# Mutating an antibody Fv against a bacterial glutaredoxin

The Fv covered a mostly helical surface of a gammaproteobacterial glutaredoxin, where a hydrophobic patch lay beside a helix rich in aspartate, glutamate and arginine. All structures and outcomes here were computed, and none was confirmed by experiment.

Target sequence: MSHVVLFGTRFCPFCTAARRLLTAKGIDYQDISIDNNAELRGKLIAKSGRNTVPQIWFGTQHIGGFDELRDLERQGTFDAVLQAGVESGETVSI

Starting Fv: VH: QVQLVQSGAEVKKPGASVKVSCKASGYSFILAYIHWVRQAPGQGLEWMGRITPFSGDTKYAPRLQDRVTMTRDTSTSTVYMELSSLRSEDTAVYYCARERILEPYPLDVWGQGTTVTVSS VL: DVVMTQSPLSLPVTLGQPASISCKSSQSLLRRDGDTDLNWFQQRPGQSPRRLIYKLSNRASGVPDRFSGSGSGTDFTLKISRVEAEDVGVYYCMQDLRLPFTFGQGTRLEIK

In silico complex, binder last:
């Protein structure tokens, strides 16, 4: 079971960028669509505090969108934050 | 045509602030980053920071983070760089440059540069 | 910060002859996906920098094929197969693997 989760849509350039980054780093992740799902979109907004996509969790740690994901990489902290977020073995539930 | 057009030259005294604008056109403003790079006379290039126009999020070079502020106005497709507490060593040409979020090839389009002169 | 070191800093070249500029990084610029985050820029006198090469060896649009980039994870080379008068200027390598982005000191190419 993957502990990295991305909530997004299929026609979002920021979602495409996030997916490419995760794939390039060899990270197995769950790609959950909120396309045509107003209930799930509402739950995502409530859980993340954001009304944009993508929204990404490492385990139960909310990372944010593409910008936050890319900043982790460019700061050299990505692997450490990933390890810390997935350490509990829990996955975000909304 | 993808273009970044910057505001005109500035002459400032030490201790003042300067605010340089960079207007983007020919592409989707929110789907790219804008970086600022400066060049002192006869010297090399120094990265100052970047702003994400979509969110307004910023990252600054540690050397400058106490004095630099970057903002944007999405309605005019314009970013701003403000440098405070100016010193003579801040005399430089200031450039804005684009990095796209898809195919993130940094600094693919540059503004024409803005000369800032700080003289006592 | 990743330190980028260029050599030579001054490069006089006879028209029509090859030129080669070296750049070294203090740490590997190789990404996990196999890309290398090394770029080359040209700054002609009085002009803004212009991107020549991105991701080690890819020429930017409109850049003549006499320019080529190559290298390893820490050692990089920009080559000009036959220098033309319009190639006069300063050449910079830059890494975008880590923030802050860092540039080499520049190599001034001039016709002797």
């Amino acid at each position: 079971m993957s502990h990295v989760v991305l909530f997004g849509t299929r026609f979002c350039p920021f979602c495409t960028a996030a997916r490419r980054l995760l794939t390039a780093k060899g990270i197995d992740y769950q790609d959950i669509s909120i396309d045509n799902n107003a209930e799930l979109r509402g739950k995502l907004i409530a859980k993340s505090g954001r009304n944009t996509v993508p929204q990404i969790w490492f385990g139960t740690q909310h990372i944010g969108g593409f910008d936050e994901l890319r900043d982790l990489e460019r700061q050299g902290t990505f692997d450490a934050v990933l390890q810390a977020g997935v350490e509990s073995g829990e996955t975000v539930s909304i | 045509q993808v273009q970044l057009v910057q505001s005109g030259a500035e002459v400032k005294k030490p201790g003042a602030s300067v605010k340089v604008s960079c207007k983007a056109s020919g592409y989707s403003f929110i789907l790219a980053y804008i970086h600022w790079v400066r060049q002192a006379p006869g010297q090399g290039l120094e990265w100052m920071g970047r702003i994400t126009p979509f969110s307004g999020d910023t990252k600054y070079a540690p050397r400058l983070q106490d004095r630099v502020t970057m903002t944007r106005d999405t309605s005019t497709s314009t970013v701003y760089m403000e440098l405070s507490s100016l010193r003579s060593e801040d005399t430089a040409v200031y450039y804005c440059a684009r990095e796209r979020i898809l195919e993130p090839y940094p600094l693919d389009v540059w503004g024409q540069g803005t000369t800032v002169t700080v003289s006592s | 910060d990743v330190v980028m070191t260029q050599s030579p800093l001054s490069l006089p070249v006879t028209l029509g002859q090859p030129a080669s500029i070296s750049c070294k990084s203090s740490q590997s610029l190789l990404r996990r996906d196999g890309d290398t985050d090394l770029n080359w820029f040209q700054q002609r006198p009085g002009q803004s920098p212009r991107r020549l090469i991105y991701k080690l060896s890819n020429r930017a649009s409109g850049v003549p094929d006499r320019f080529s980039g190559s290298g390893s994870g820490t050692d990089f080379t920009l080559k000009i197969s036959r220098v033309e008068a319009e190639d006069v200027g300063v050449y910079y390598c830059m890494q975008d693997l880590r923030l802050p982005f860092t540039f080499g000191q520049g190599t001034r190419l001039e016709i002797k």

Binder residues carry the prefix HC (heavy chain) or LC (light chain), and unprefixed residues belong to the target. Numbering is sequential along each chain and follows no antibody scheme.

The HC loops lay over the patch around Pro13, Phe14 and Phe66 and reached Asp67, Arg70, Asp71 and Arg74. The LC loops gathered around Glu73 and Arg74 and extended to Ala24, Lys25 and Asp79. Each mutation was made on the baseline, meaning the best design up to that round.

## Round 1: HC Leu102 to Gly

Relative to the baseline, HC Leu102 to Gly greatly weakened the predicted association with the target. This CDR-H3 leucine had rested against Thr16 and Ala17, whereas the variant could not be placed reliably. Glycine removes the side chain and loosens the backbone, and either effect could have contributed. The leucine stayed.

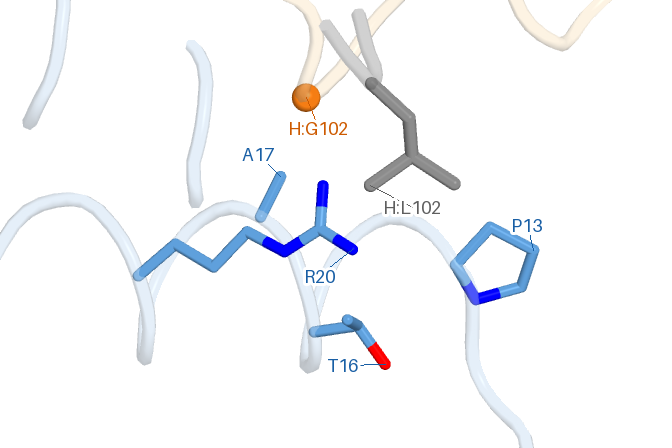
HC Leu102 to Gly, with the old side chain in gray, the new residue in orange and target Pro13, Thr16, Ala17 and Arg20 in blue. Dashes in these pictures mark polar contacts in a single prediction; only those that persist from model to model count as bonds in the text.

## Round 2: HC Thr52 to Glu

Carrying HC Thr52 to Glu, the binder was severely impaired in predicted binding. The threonine in CDR-H2 had sat against Asp67, and no trustworthy arrangement emerged for the variant. A longer, negatively charged side chain probably crowded this spot and repelled the aspartate. The mutation was dropped.

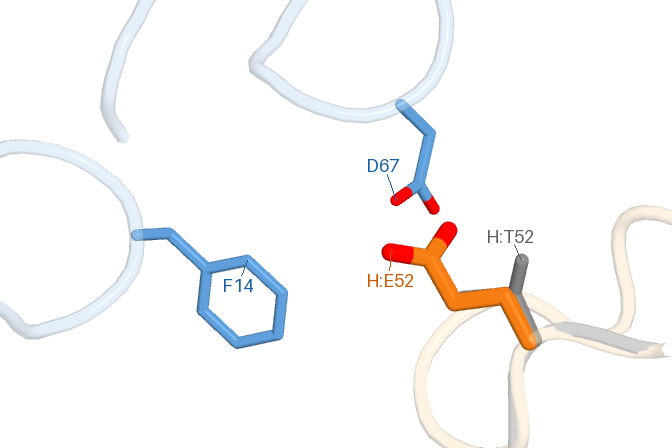
HC Thr52 to Glu, overlaid on the baseline's pose, with target Phe14 and Asp67.

## Round 3: LC Arg98 to Tyr

With LC Arg98 to Tyr, the modelled binder appeared to bind less tightly. The CDR-L3 arginine had hydrogen-bonded to the backbone of Glu73 and lain against Arg74 and Gly76. The variant's placement was uncertain, so its contacts could not be read. Arginine suits the exposed carbonyls near a helix end, which may explain the preference, and it was retained.

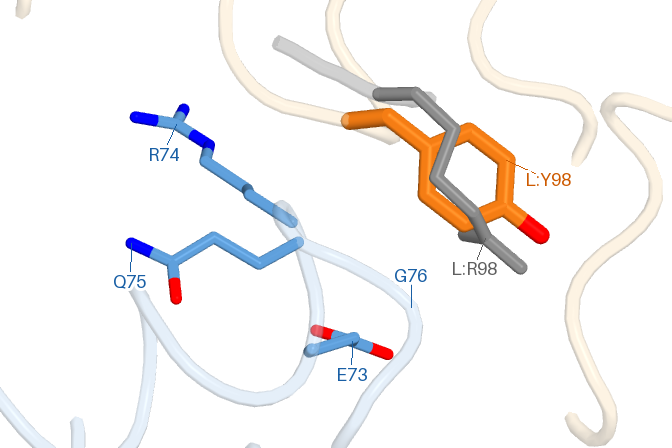
LC Arg98 to Tyr, with target Glu73, Arg74, Gln75 and Gly76.

## Round 4: LC Leu99 to Tyr

With LC Leu99 to Tyr, the binder was predicted to hold the target more firmly. Both residues at this CDR-L3 position packed against Arg74 and shared a backbone-to-backbone hydrogen bond with it, so the contacts alone did not explain the gain. An aromatic ring may offer arginine a broader face and a cation–π interaction. This variant became the baseline.

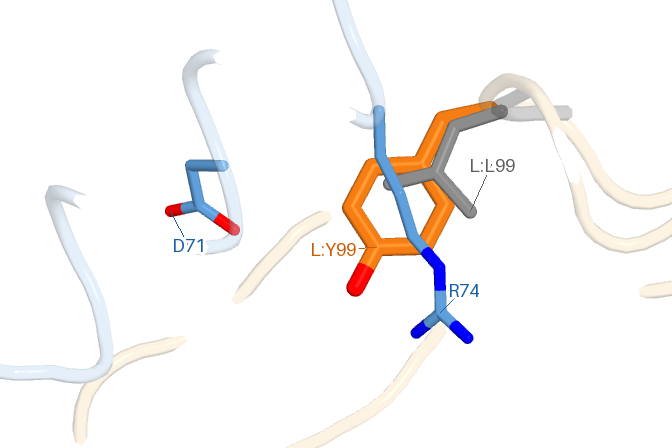
LC Leu99 to Tyr, with target Asp71 and Arg74.

## Round 5: HC Asp57 to Ser

Once HC Asp57 to Ser was introduced, the Fv became a tighter binder in the prediction. The CDR-H2 aspartate had held its negative charge close to Asp67 and Asp71, while the neutral serine only grazed Asp67. Relief of that repulsion likely outweighed the accompanying loss of the salt bridge between HC Lys59 and Asp71. The serine was carried forward.

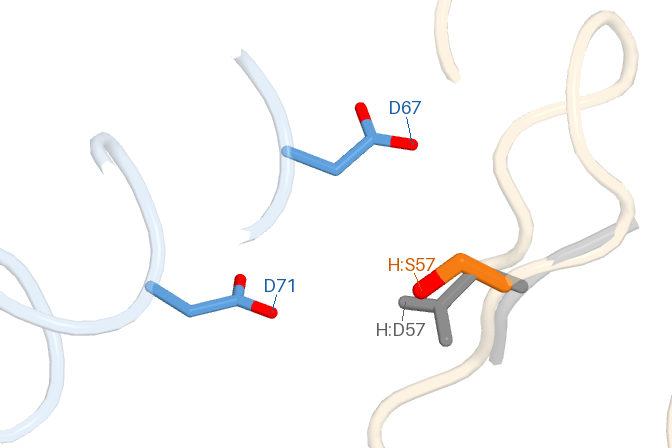
HC Asp57 to Ser, with target Asp67 and Asp71.

## Round 6: HC Thr52 to Ser

Relative to the baseline, HC Thr52 to Ser greatly strengthened the computed association. Threonine had both hydrogen-bonded to Asp67 and pressed against it, and serine kept just the hydrogen bond. Since the residues differ only by a methyl group, that group may have been crowding the aspartate or restricting the angle of the hydroxyl. The mutation joined the baseline.

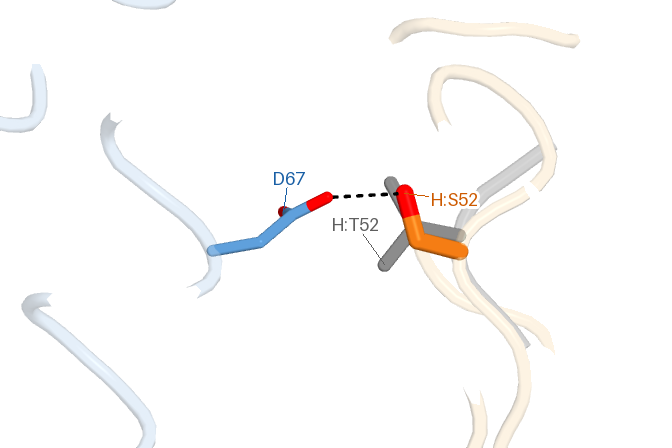
HC Thr52 to Ser, with target Asp67.

## Round 7: HC Tyr33 to Phe

Carrying HC Tyr33 to Phe, the binder was essentially unchanged in predicted binding. The CDR-H1 tyrosine had touched Asp67 and hydrogen-bonded to it. Phenylalanine lost that bond but nestled against Phe66, Asp67 and Arg70. Either the hydroxyl added little or the new packing made up for it. The baseline kept tyrosine.

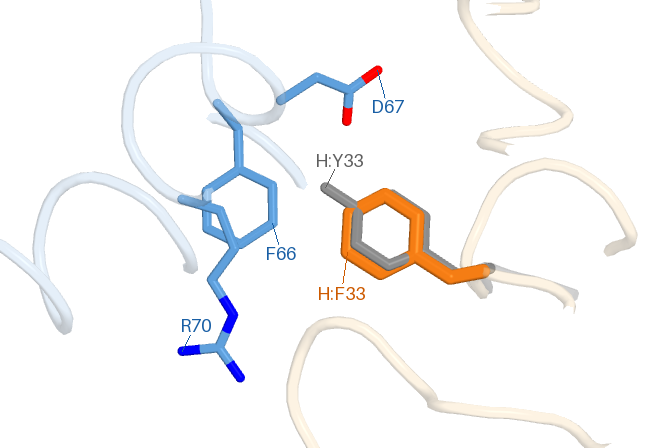
HC Tyr33 to Phe, with target Phe66, Asp67 and Arg70.

## Round 8: HC Ser52 to Lys

With HC Ser52 to Lys, the modelled binder appeared to bind far less tightly. In place of serine's hydrogen bond, lysine leaned on Asp67, bonded to its backbone and formed a salt bridge with Asp71. HC Tyr105 also gained contact with Arg70. However, HC Ser55 lost its hydrogen bond to Asp67, and HC Lys59 no longer packed against Asp71.

Taken with the glutamate and threonine results, this suggested that the position had little room, whatever the charge. Serine stayed.

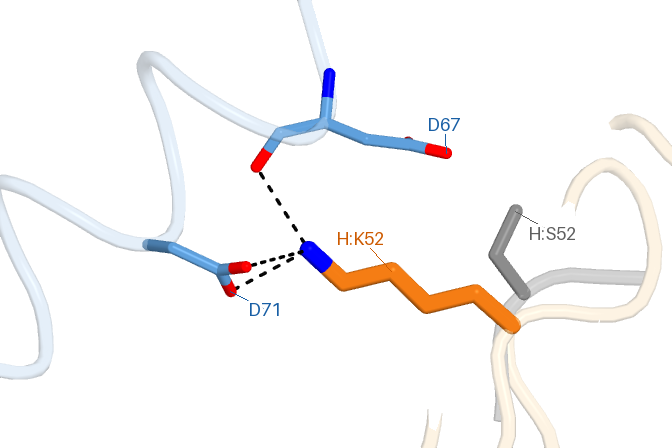
HC Ser52 to Lys, with target Asp67 and Asp71.

## Round 9: HC Glu99 to Trp

With HC Glu99 to Trp, the binder was predicted to hold the target much less firmly. The CDR-H3 glutamate had formed salt bridges with Arg70 and Arg74, and the variant gave no dependable bound structure. A bulky neutral ring cannot replace that charge pairing and may not have fitted either. The glutamate was kept.

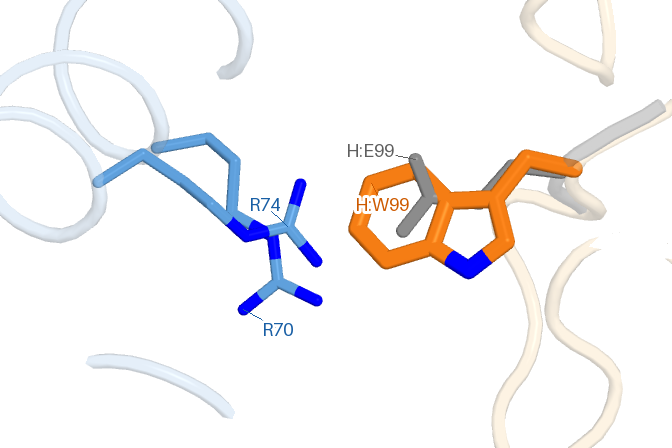
HC Glu99 to Trp, overlaid on the baseline's pose, with target Arg70 and Arg74.

## Round 10: HC Arg50 to Lys

Once HC Arg50 to Lys was introduced, the Fv was computed to be neither a clearly tighter nor a clearly weaker binder. Lysine preserved the salt bridge from this CDR-H2 position to Asp71, suggesting that positive charge mattered more than the group carrying it. Arginine remained in the baseline.

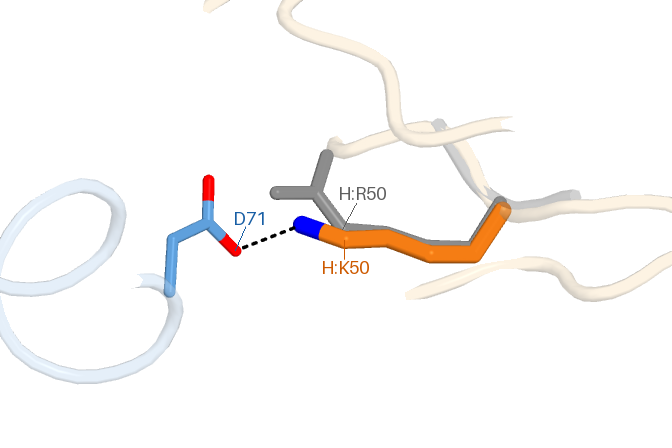
HC Arg50 to Lys, with target Asp71.

## Round 11: LC Asp33 to Ser

Relative to the baseline, LC Asp33 to Ser did not appreciably alter the predicted association. Either residue in CDR-L1 rested on Ala24, a contact with no obvious need for charge. Nearby, LC Arg31 settled against Glu73 but approached the like-charged Arg74, while LC Arg32 no longer had its charge close to that of Lys25. These shifts may have been minor or offsetting, and the mutation was not kept.

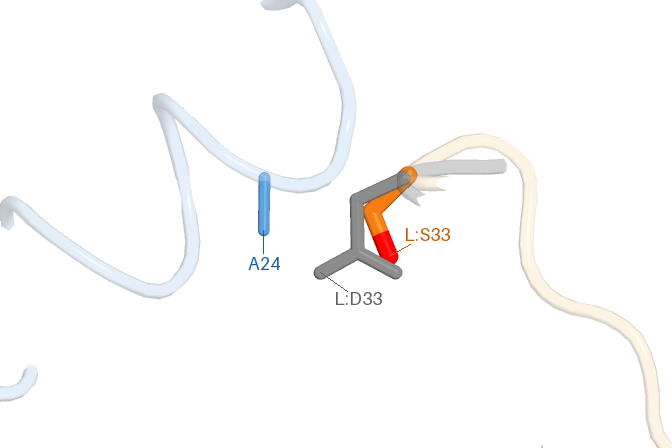
LC Asp33 to Ser, with target Ala24.

## Round 12: HC Ile101 to Asn

Carrying HC Ile101 to Asn, the binder was heavily impaired in computed binding. The CDR-H3 isoleucine had covered Pro13, Phe14 and Phe66. Asparagine reached only the phenylalanines, and neighboring HC Leu102 lost its packing against Arg20. A polar amide probably suited this greasy patch poorly, and the separation of LC Arg31 from the like-charged Arg70 did not compensate. Isoleucine stayed.

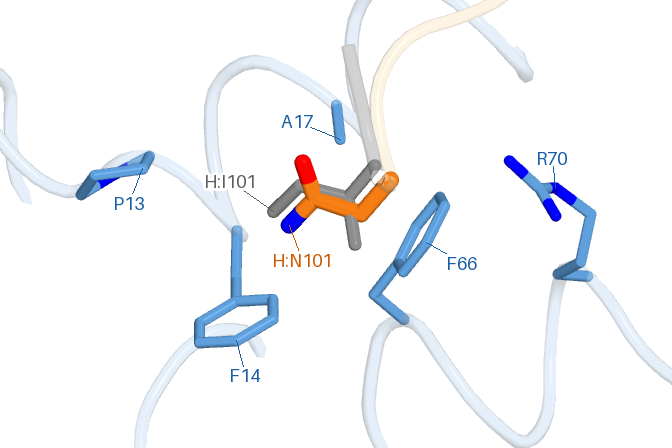
HC Ile101 to Asn, with target Pro13, Phe14, Ala17, Phe66 and Arg70.

## Round 13: LC Asp96 to Gln

With LC Asp96 to Gln, the modelled binder appeared to bind about as tightly as the baseline. The CDR-L3 aspartate had made a salt bridge and a backbone hydrogen bond with Arg74, which glutamine merely brushed. HC Leu102 traded Arg20 for Pro13, and LC Arg32 lost both its hydrogen bond to the Lys25 backbone and its proximity to that residue's charge.

The contacts did not readily explain why these losses cost so little, though HC Glu99 may have been enough of a charge partner for Arg74. The baseline stood.

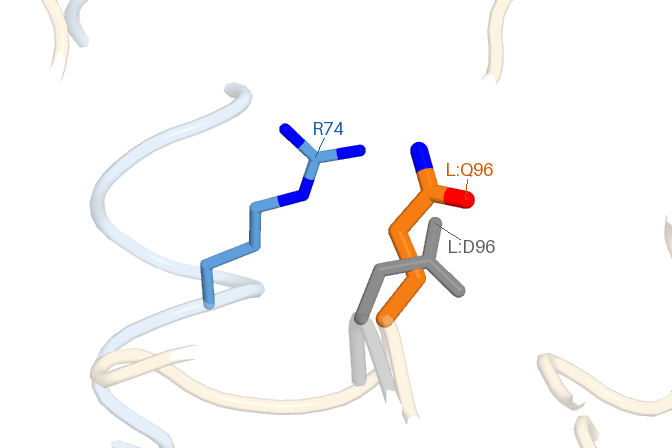
LC Asp96 to Gln, with target Arg74.

## Round 14: HC Ile101 to Met

With HC Ile101 to Met, the binder was expected to hold the target less firmly. Like asparagine, methionine kept Phe14 and Phe66 but lost Pro13. The charges of LC Arg32 and target Lys25 also moved apart. The penalty was milder than with asparagine, suggesting that hydrophobicity helped but that isoleucine's branched shape mattered too. Methionine was set aside.

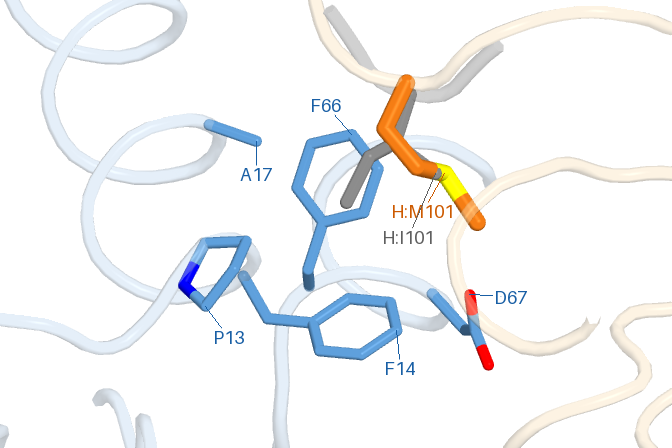
HC Ile101 to Met, with target Pro13, Phe14, Ala17, Phe66 and Asp67.

## Round 15: HC Ser28 to Asp

Once HC Ser28 to Asp was introduced, predicted binding became neither noticeably tighter nor weaker. Neither residue at this CDR-H1 position made lasting contact with the target, so the new charge was probably too distant to matter. LC Arg32 again drew away from the charge of Lys25, with no evident benefit. Serine was retained.

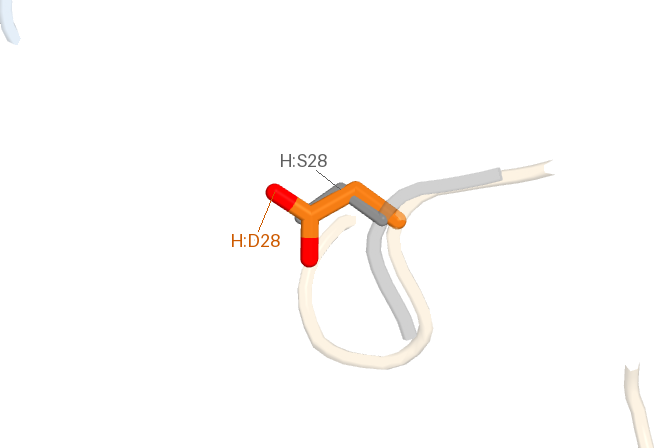
HC Ser28 to Asp, with no target residue close enough to be drawn.

## Round 16: HC Lys59 to Arg

Relative to the baseline, HC Lys59 to Arg left the computed association about the same. The CDR-H2 lysine had lain against Asp71, and arginine added a salt bridge to that contact. Asp71 was already paired with HC Arg50, which may have limited the value of another partner. The mutation was not carried forward.

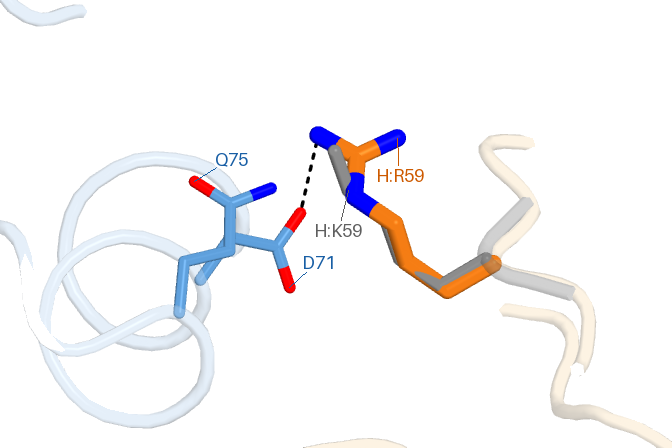
HC Lys59 to Arg, with target Asp71 and Gln75.

## Round 17: HC Ile30 to Phe

Carrying HC Ile30 to Phe, the binder was about unchanged in predicted binding. Both side chains only skimmed Phe14 from CDR-H1, so the larger ring apparently found no extra surface to cover. Elsewhere, HC Leu102 gained Pro13 and exchanged its packing against Arg20 for a backbone hydrogen bond, while LC Arg32 moved off the charge of Lys25. The baseline kept isoleucine.

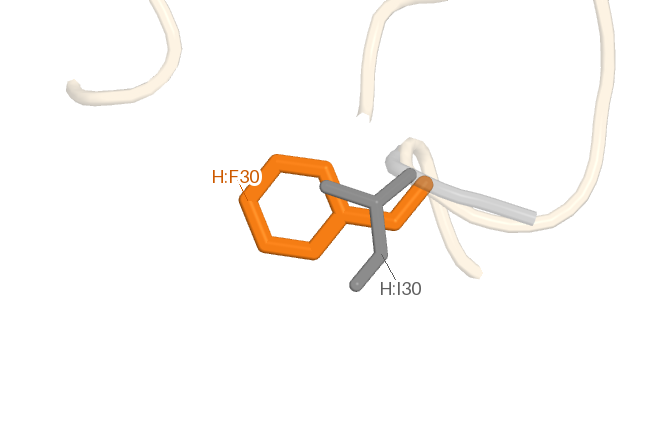
HC Ile30 to Phe, with no target residue near enough to be drawn.

## The best design and what the predictions favor

The best design was the round 6 variant, combining LC Leu99 to Tyr, HC Asp57 to Ser and HC Thr52 to Ser. Its predicted binding was far better than that of the start. In its confidently modelled interface, LC Tyr99 also showed a further hydrogen bond to Arg74.

Best Fv: VH: QVQLVQSGAEVKKPGASVKVSCKASGYSFILAYIHWVRQAPGQGLEWMGRISPFSGSTKYAPRLQDRVTMTRDTSTSTVYMELSSLRSEDTAVYYCARERILEPYPLDVWGQGTTVTVSS VL: DVVMTQSPLSLPVTLGQPASISCKSSQSLLRRDGDTDLNWFQQRPGQSPRRLIYKLSNRASGVPDRFSGSGSGTDFTLKISRVEAEDVGVYYCMQDLRYPFTFGQGTRLEIK

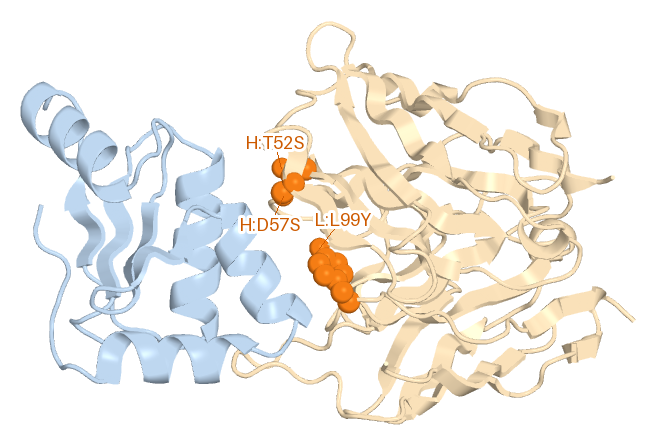
The whole final complex, with the target in pale blue, the binder in pale orange and the side chains that differ from the start as orange spheres.

Over the hydrophobic patch, the predictions favored branched nonpolar side chains, with HC Ile101 on Pro13, Phe14 and Phe66, and HC Leu102 on Thr16, Ala17 and Arg20. HC Leu31 and HC Phe54 also covered Phe14 but were never varied. Around Asp67 and Asp71, the preference was for a small hydroxyl residue at HC 52 and neutral serine over aspartate at HC 57. Arginine and lysine served equally at HC 50 and HC 59, as did tyrosine and phenylalanine at HC 33.

Around Arg70 and Arg74, the predictions favored acidic HC Glu99 and aromatic LC Tyr99, with LC Arg98 reaching the Glu73 backbone. They disfavored extra bulk at HC 52, negative charge beside the target's aspartates, a large neutral ring at HC 99, and any of the tested replacements for the hydrophobic residues of CDR-H3. Gaining a salt bridge at HC 59 or losing one at LC 96 made little predicted difference, so a contact's value seemed to depend on where it sat and how well the side chain fitted.